Client: A tryptophan on a loop stands out in this site on the target, an ABM domain-containing protein from Herpotrichiellaceae. Here are the sequences.

Target: MATPSQLFNPVAQTTLLVTIYISPTDLPAFLTAMRPCWQACSREPECIFFDVHHSASEPGTIQLVEVWTKDEKWFQEHQLTKSYYEPYLKITEPMWVKPRKMEYFERLGGWCYVDGKYLEGVQVT

Starting nanobody: QVQLVESGGGSVQAGGSLRLSCAASGNISSIKTMGWFRQAPGKEREGVAALRTGSGNTYYADSVKGRFTVSLDNAKNTVYLQMNSLKPEDTALYYCAAVNYFLYDFRPPAEYYKYWGQGTQVTVSA

Predicted complex (target, then binder):
Amino acid sequence: MATPSQLFNPVAQTTLLVTIYISPTDLPAFLTAMRPCWQACSREPECIFFDVHHSASEPGTIQLVEVWTKDEKWFQEHQLTKSYYEPYLKITEPMWVKPRKMEYFERLGGWCYVDGKYLEGVQVT
Amino acid sequence: QVQLVESGGGSVQAGGSLRLSCAASGNISSIKTMGWFRQAPGKEREGVAALRTGSGNTYYADSVKGRFTVSLDNAKNTVYLQMNSLKPEDTALYYCAAVNYFLYDFRPPAEYYKYWGQGTQVTVSA
């Protein structure tokens, strides 16, 4: 009988979804505090994707979509030790109206696509 | 390695106060979060309070908010739990815990904390 991983074609990469809930009036300050942390994460060799989204239907709800070349245990035990999280968390944690949600997903081979236009019209830095 | 040693437990009448201490030693510069857990007989271990060592941000379980205060003395590498207005329901073995990464939620299951003390007993009599 096939295991769940044998029924799918997973790759050695993890998608991390982080949902953050703040007052909409805090969004500019939140993004300012997040920028250095986001930049540091995006330069890590294990980080291959990191987008920041704001919910279209729930003002103040932010979702981070991150892809890392390591699993959940590594992310918690190695990536989350980085000191550059401290200034971001110090400023932004008081803004949270409820706890963040973090969700880890395996990426499935054969189901990955990105168009060459992905970065058109957006500021990368 | 990090070692945690709790002290300050004991017996007190309801309405009284105690202060627990957790002295940390070893490779403590890496510790990002410290917290207090408790376990009463026949119950599951539950998170009581937590603190981020760098920012000082704190979190409390609803059952202890307003009565308990967690604090850190960086010079002594010691975390305190000041427990006021104690109730018989606070009777438990209290544990200090720590971890070297930024937990996403300060109240996650105990399994996310890496280092543990051996515990100190608090008994609150009616």
């Amino acid at each position: 009988m096939a295991t769940p991983s044998q029924l799918f074609n997973p790759v050695a990469q993890t998608t991390l979804l982080v949902t953050i809930y703040i007052s909409p009036t805090d969004l500019p300050a939140f993004l300012t505090a997040m920028r250095p942390c986001w930049q540091a994460c995006s330069r890590e060799p294990e980080c291959i994707f990191f987008d920041v989204h704001h919910s279209a239907s729930e003002p103040g709800t932010i979702q981070l979509v991150e892809v890392w070349t390591k699993d959940e245990k590594w992310f918690q035990e190695h990536q989350l030790t980085k000191s550059y999280y401290e200034p971001y968390l110090k400023i932004t944690e008081p803004m949270w109206v409820k706890p963040r949600k973090m969700e880890y997903f395996e990426r499935l081979g054969g189901w990955c696509y990105v168009d060459g236009k992905y970065l058109e019209g957006v500021q990368v830095t | 390695q990090v070692q945690l040693v709790e002290s300050g437990g004991g017996s007190v009448q309801a309405g009284g106060s105690l202060r627990l201490s957790c002295a940390a030693s070893g490779n403590i510069s890496s510790i990002k979060t410290m917290g207090w857990f408790r376990q009463a007989p026949g119950k599951e271990r539950e998170g009581v309070a937590a603190l981020r060592t760098g920012s000082g941000n704190t979190y409390y379980a609803d059952s202890v908010k307003g009565r308990f205060t967690v604090s850190l003395d960086n010079a002594k590498n010691t975390v305190y739990l000041q427990m006021n207005s104690l109730k018989p329901e606070d009777t438990a073995l209290y544990y200090c815990a720590a971890v070297n990464y930024f937990l996403y939620d300060f109240r996650p299951p105990a399994e996310y904390y890496k280092y543990w003390g051996q515990g100190t007993q608090v008994t609150v009599s009616a």

What surrounds it?

Consultant: Trp96 lies near a helical stretch mixing leucines and aromatics with glutamates and lysines, and the nanobody approaches mainly through CDR2 and CDR3. Numbering is sequential along each chain, without an antibody scheme. Every structure and outcome here is computed, with no binding measurements behind it.

Client: Take S55R with Y101T. In CDR2, Ser55 touches the target's Lys90 and makes a backbone hydrogen bond to Glu86. In CDR3, Tyr101 rests against Gln76, Glu77, Leu80 and Thr81.

Consultant: The variant is predicted to be strongly deleterious. No reliable pose emerges, and either mutation could be responsible.

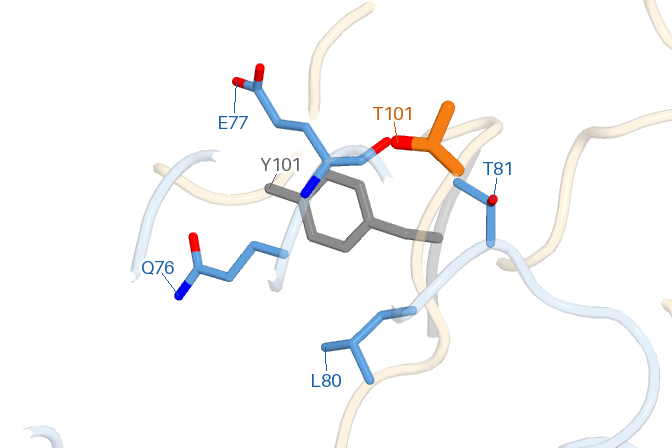
Y101T on the earlier pose near Gln76, Glu77, Leu80 and Thr81, with the old side chain gray, the new orange and target residues blue. Throughout, dashed lines are the polar contacts of just the one model drawn; the discussion ignores those that don't recur across predictions.

Client: What about Y101L, replacing that same tyrosine, plus Y112K, where a CDR3 tyrosine grazes the target's Gln76?

Consultant: It underperforms the incumbent, still the starting design, in silico. Its placement is too uncertain to show which lost ring matters.

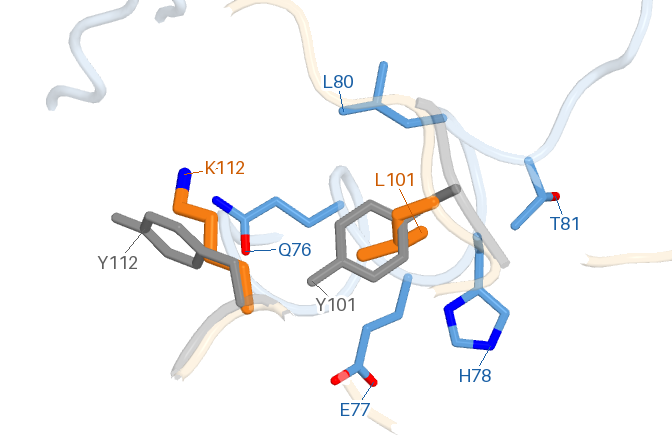
Y101L and Y112K on the earlier pose, near Gln76, Glu77 and Leu80.

Client: And G54L with R107N? Gly54 in CDR2 brushes the target's Glu86, while Arg107 in CDR3 has no lasting contact.

Consultant: This pair is far less likely to bind, by the model, and has no dependable pose. Losing glycine might strain the loop, but such sparse contacts explain little.

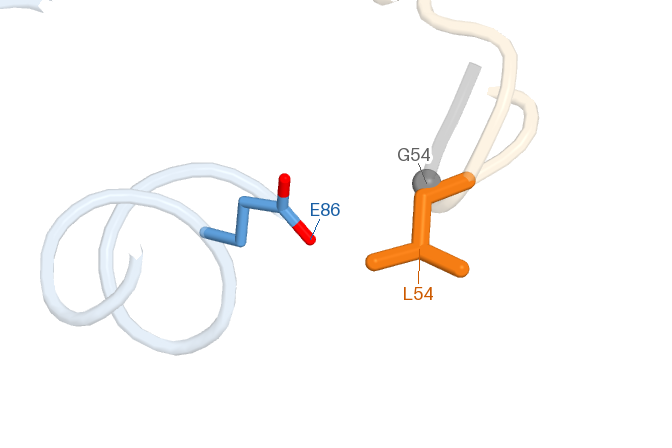
G54L beside the target's Glu86.

Client: N57Y replaces a CDR2 asparagine that hydrogen-bonds to the target's Glu93.

Consultant: That is predicted to boost binding, and it becomes the incumbent. Tyr57 lies against Glu93 and Trp96, and the pose shifts. The binder's Lys32 gains a salt bridge to Glu86, while Ser55 trades its bond to Glu86 for packing and a hydrogen bond with Glu93. The benefit may come from this resettling as much as from the ring.

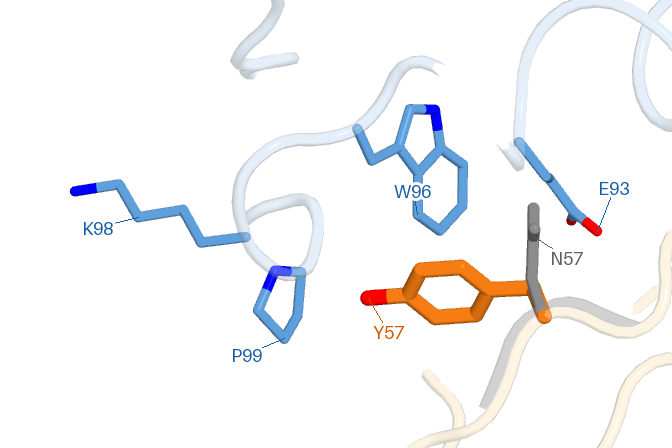
N57Y near Glu93 and Trp96, with the old binder laid onto the new pose.

Client: The binder's Tyr112 now leans on the target's Lys73 and Gln76. What does Y112R do?

Consultant: It is predicted to be neutral, so Tyr112 stays. Arginine keeps the Gln76 contact and forms a salt bridge with Glu72, but the bridge from the binder's Lys32 to Glu86 disappears. The gain and loss may cancel.

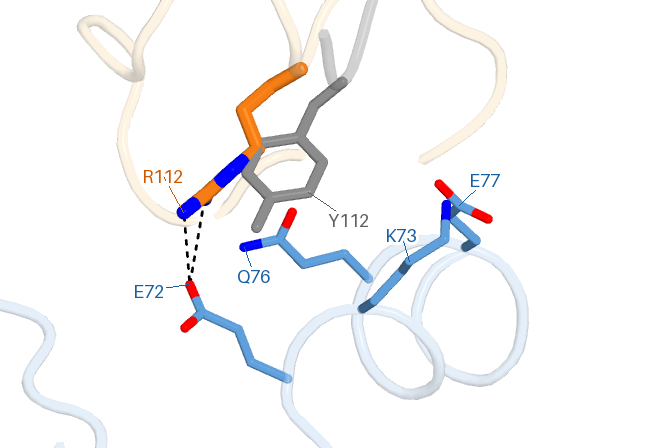
Y112R among Glu72, Lys73 and Gln76.

Client: Consider Y101S, removing the ring that covers the target's Gln76, Glu77, Leu80 and Thr81.

Consultant: This variant is predicted to bind much more tightly and takes over as incumbent. Ser101 touches Leu80 and hydrogen-bonds to the backbone of Gln76. A small polar residue probably fits against this helix more comfortably than a bulky ring, despite covering less surface.

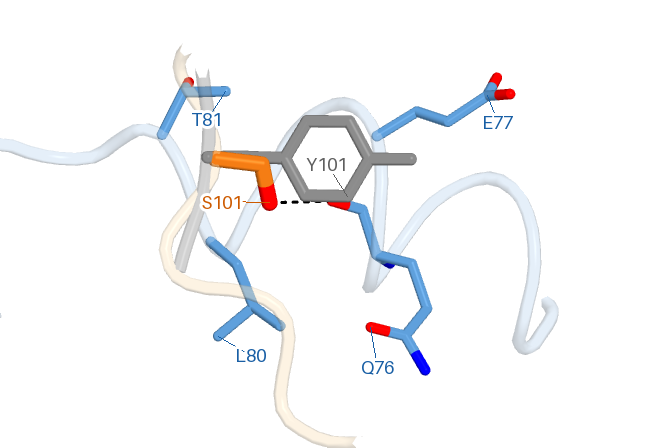
Y101S facing Gln76, Glu77, Leu80 and Thr81.

Client: Next door in CDR3, Asn100 only skims the target's Leu80 and Thr81. How does N100G fare?

Consultant: Predicted binding is essentially unchanged, and the mutation is not kept. Glycine skims the same residues, suggesting that the asparagine side chain contributes little.

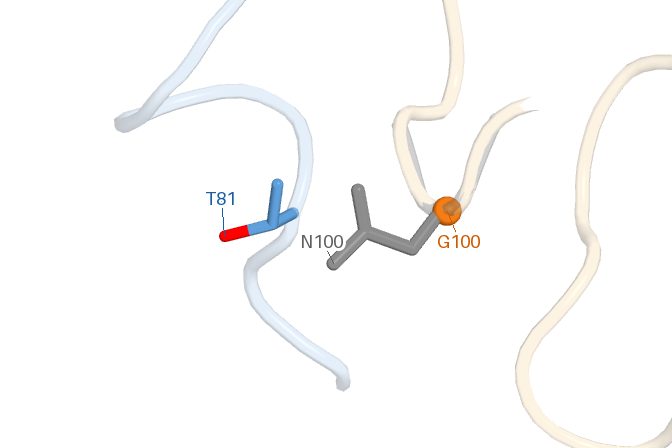
N100G near the target's Thr81.

Client: Y104F removes a hydroxyl in CDR3. The binder's Tyr104 nestles against Leu16, Val18, Phe75, Leu80, Arg100 and Met102, with backbone hydrogen bonds to Gln76 and Arg100.

Consultant: It matches the incumbent in silico without replacing it. Phenylalanine loses the Val18 contact and the bond to Arg100 but keeps the rest, so the hydroxyl appears dispensable in this largely hydrophobic pocket.

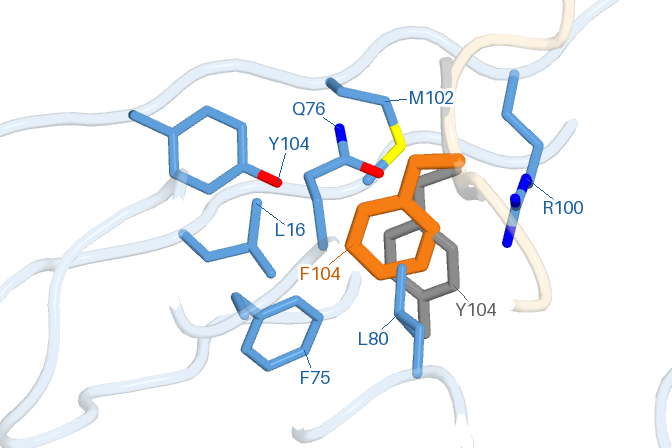
Y104F amid the target's Leu16, Phe75, Leu80, Arg100 and Met102.

Client: Suppose we combine Y57K and S101I. Tyr57 contacts the target's Glu93 and Trp96, while Ser101 bonds to the Gln76 backbone and touches Leu80.

Consultant: The combination is predicted to diminish binding sharply, leaving no trustworthy pose. Isoleucine adds bulk and lacks serine's hydroxyl, a plausible cause, though the lysine may contribute.

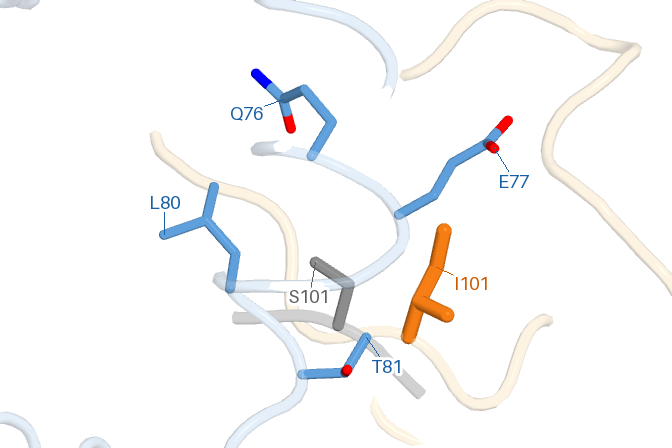
S101I beside Gln76, Glu77, Leu80 and Thr81.

Client: What about Y57R alone, at that contact with Glu93 and Trp96?

Consultant: The predicted effect is neutral, and Tyr57 remains. Arginine lies along both target residues and hydrogen-bonds to their backbones. Its long chain and polar tip apparently make up for the ring.

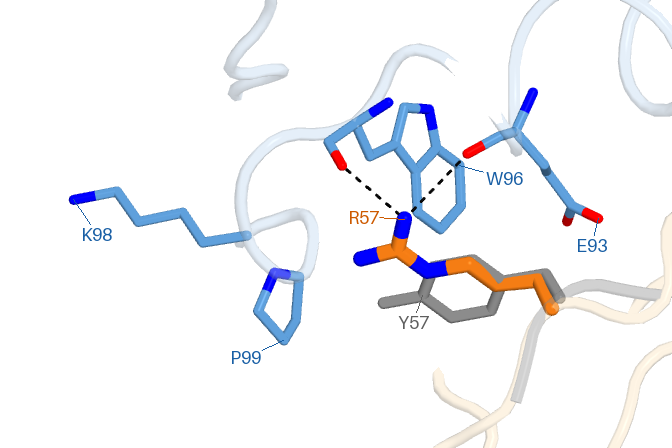
Y57R alongside Glu93 and Trp96.

Client: Then R52Y with F106L. Arg52 in CDR2 rests on the target's Glu93 and forms a salt bridge with it, though close to the similarly charged Arg100. Phe106 in CDR3 touches Trp96.

Consultant: By the model, this variant is much less likely to bind, and it finds no convincing pose. It gives up a charge pair and an aromatic contact together, so their importance cannot be separated.

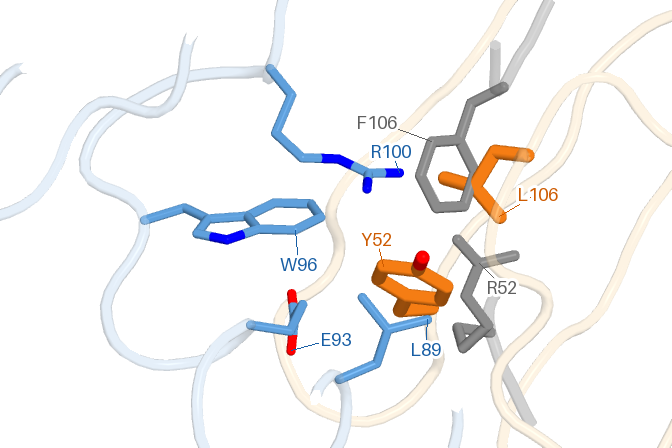
R52Y and F106L near Leu89, Glu93, Trp96 and Arg100.

Client: Y57V puts a small branched residue where tyrosine meets the target's Glu93 and Trp96.

Consultant: It performs about equally in silico, so the incumbent stands. Valine touches only Glu93, which suggests that reaching Trp96 from this position is optional, at least with Ser101 present.

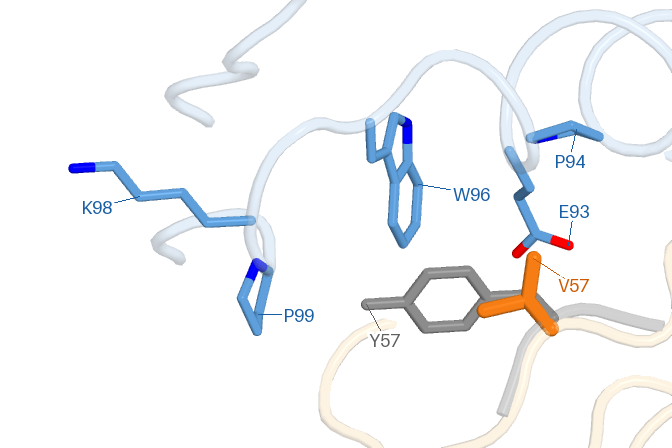
Y57V near Glu93 and Trp96.

Client: In CDR3, Phe102 sits against the target's Tyr85, Glu86 and Leu89, and its backbone hydrogen-bonds to that of Leu80. What happens with F102L?

Consultant: It is predicted to bind far more weakly. Leucine retains the backbone bond and touches Leu80, Tyr85 and Leu89, but loses Glu86, and the binder's Ser55 stops packing against Glu93. Hydrophobicity alone seems insufficient, and the ring's broad, flat shape probably matters.

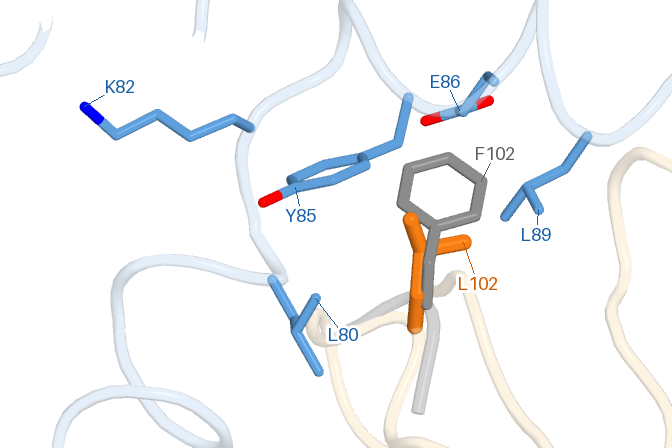
F102L among Leu80, Tyr85, Glu86 and Leu89.

Client: How about F102R at that same patch, together with S55N? Ser55 touches the target's Lys90 and Glu93 and hydrogen-bonds to the latter.

Consultant: The variant underperforms badly in silico, with no credible placement. A charged side chain may suit the patch around Tyr85 and Leu89 poorly, although the asparagine's effect is unknown.

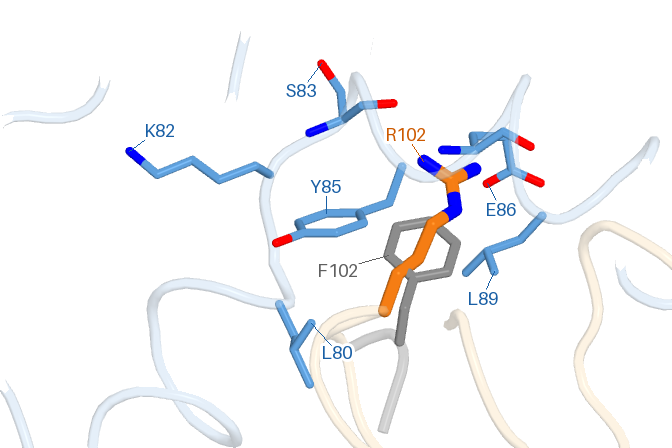
F102R on the earlier pose, near Leu80, Tyr85, Glu86 and Leu89.

Client: Take Y57S with S101F. The tyrosine covers the target's Glu93 and Trp96, and the serine meets Gln76 and Leu80.

Consultant: Together they are predicted to be highly deleterious, and the pose is unresolved. Restoring a ring at 101 might crowd the helix, but Ser57 could share the blame.

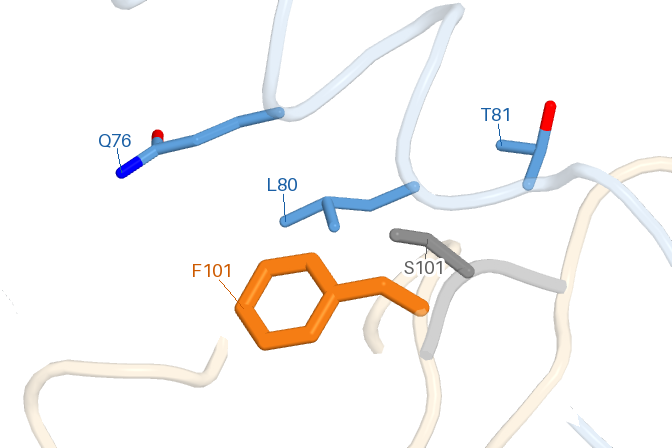
S101F against Gln76, Leu80 and Thr81.

Client: F102G removes the side chain lying against the target's Tyr85, Glu86 and Leu89. What follows?

Consultant: It is predicted to diminish binding greatly, and the model cannot place it with confidence. Glycine could still make the backbone bond to Leu80, so the loss points to the missing ring, perhaps compounded by a floppier loop.

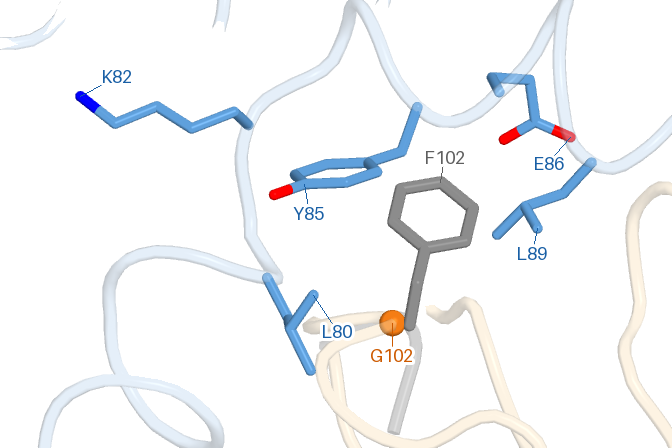
F102G on the earlier pose, near Leu80, Tyr85, Glu86 and Leu89.

Client: S55R and Y57E both change CDR2. Ser55 contacts the target's Lys90 and Glu93, and Tyr57 contacts Glu93 and Trp96.

Consultant: This variant is far less likely to bind, by the model. Arg55 touches Glu93 and Pro94 and bonds to the Trp96 backbone. Glu57 meets Trp96 and Pro99 and forms a salt bridge with Arg100, but sits near the negative Glu93. The binder's Phe102 also loses its backbone bond to Leu80. Repulsion and a disturbed CDR3 may outweigh the new contacts.

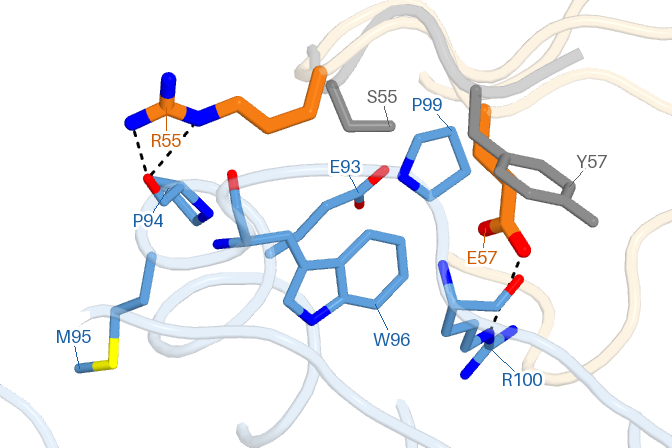
S55R and Y57E near Glu93, Trp96 and Arg100, with the old binder laid onto the new pose.

Client: And Y104Q with P108G, both in CDR3? Tyr104 occupies the pocket lined by the target's Leu16, Val18, Phe75, Leu80, Arg100 and Met102, while Pro108 has no persistent contact.

Consultant: The pair outperforms the incumbent in silico and replaces it. Gln104 gives up Leu16 and Val18 but still touches Phe75, Leu80 and Met102, keeps the backbone hydrogen bonds with Gln76 and Arg100, and adds a hydrogen bond to the target's own Tyr104. Gly108 makes no lasting contact. The new bond or a more flexible loop could explain the gain, and neither mutation can take sole credit.

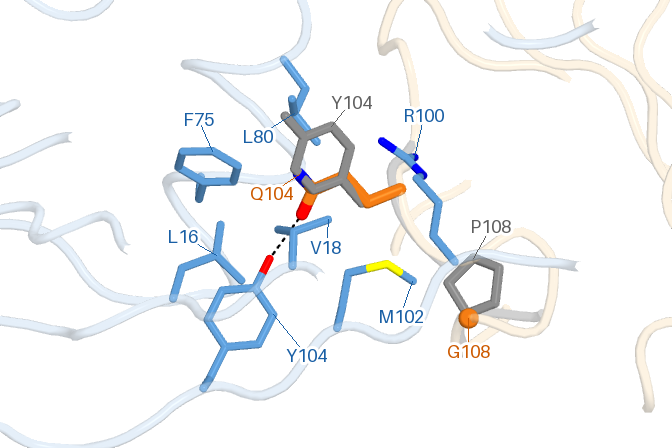
Y104Q and P108G, with the target's Phe75, Leu80, Met102 and Tyr104 among the residues drawn.

Client: Which design comes out best overall?

Consultant: That last one, carrying N57Y, Y101S, Y104Q and P108G. It is predicted to bind far more tightly than the start, with a confidently modelled interface.

Final nanobody: QVQLVESGGGSVQAGGSLRLSCAASGNISSIKTMGWFRQAPGKEREGVAALRTGSGYTYYADSVKGRFTVSLDNAKNTVYLQMNSLKPEDTALYYCAAVNSFLQDFRGPAEYYKYWGQGTQVTVSA

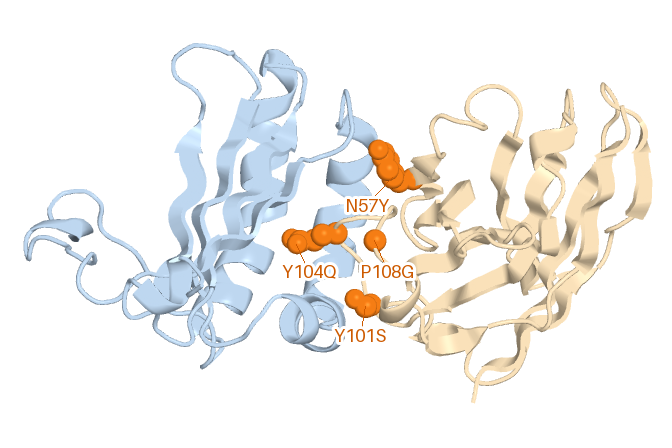
The final complex, with the target pale blue, the binder pale orange and side chains that differ from the start as orange spheres.

Client: So what does this target want from a binder?

Consultant: In CDR3, the predictions favor phenylalanine at 102 against the target's Tyr85 and Leu89, with its backbone bonded to Leu80. Beside it they favor a small polar serine at 101, bonding to the Gln76 backbone. The pocket by Phe75 and Met102 accepts an aromatic at 104, though glutamine paired with Gly108 does better.

The favored design also meets the target's acidic residues, with Lys32 of CDR1 pairing with Glu86, and Arg52 and Ser55 engaging Glu93. Position 57 accepts tyrosine, arginine or valine, while 100 and 112 show some tolerance too.

The predictions argue most clearly against giving up the ring at 102 or putting bulk at 101. More tentatively, since the evidence comes from paired mutations, they discourage arginine at 55, a negative charge beside Glu93, and replacing Arg52 and Phe106 together.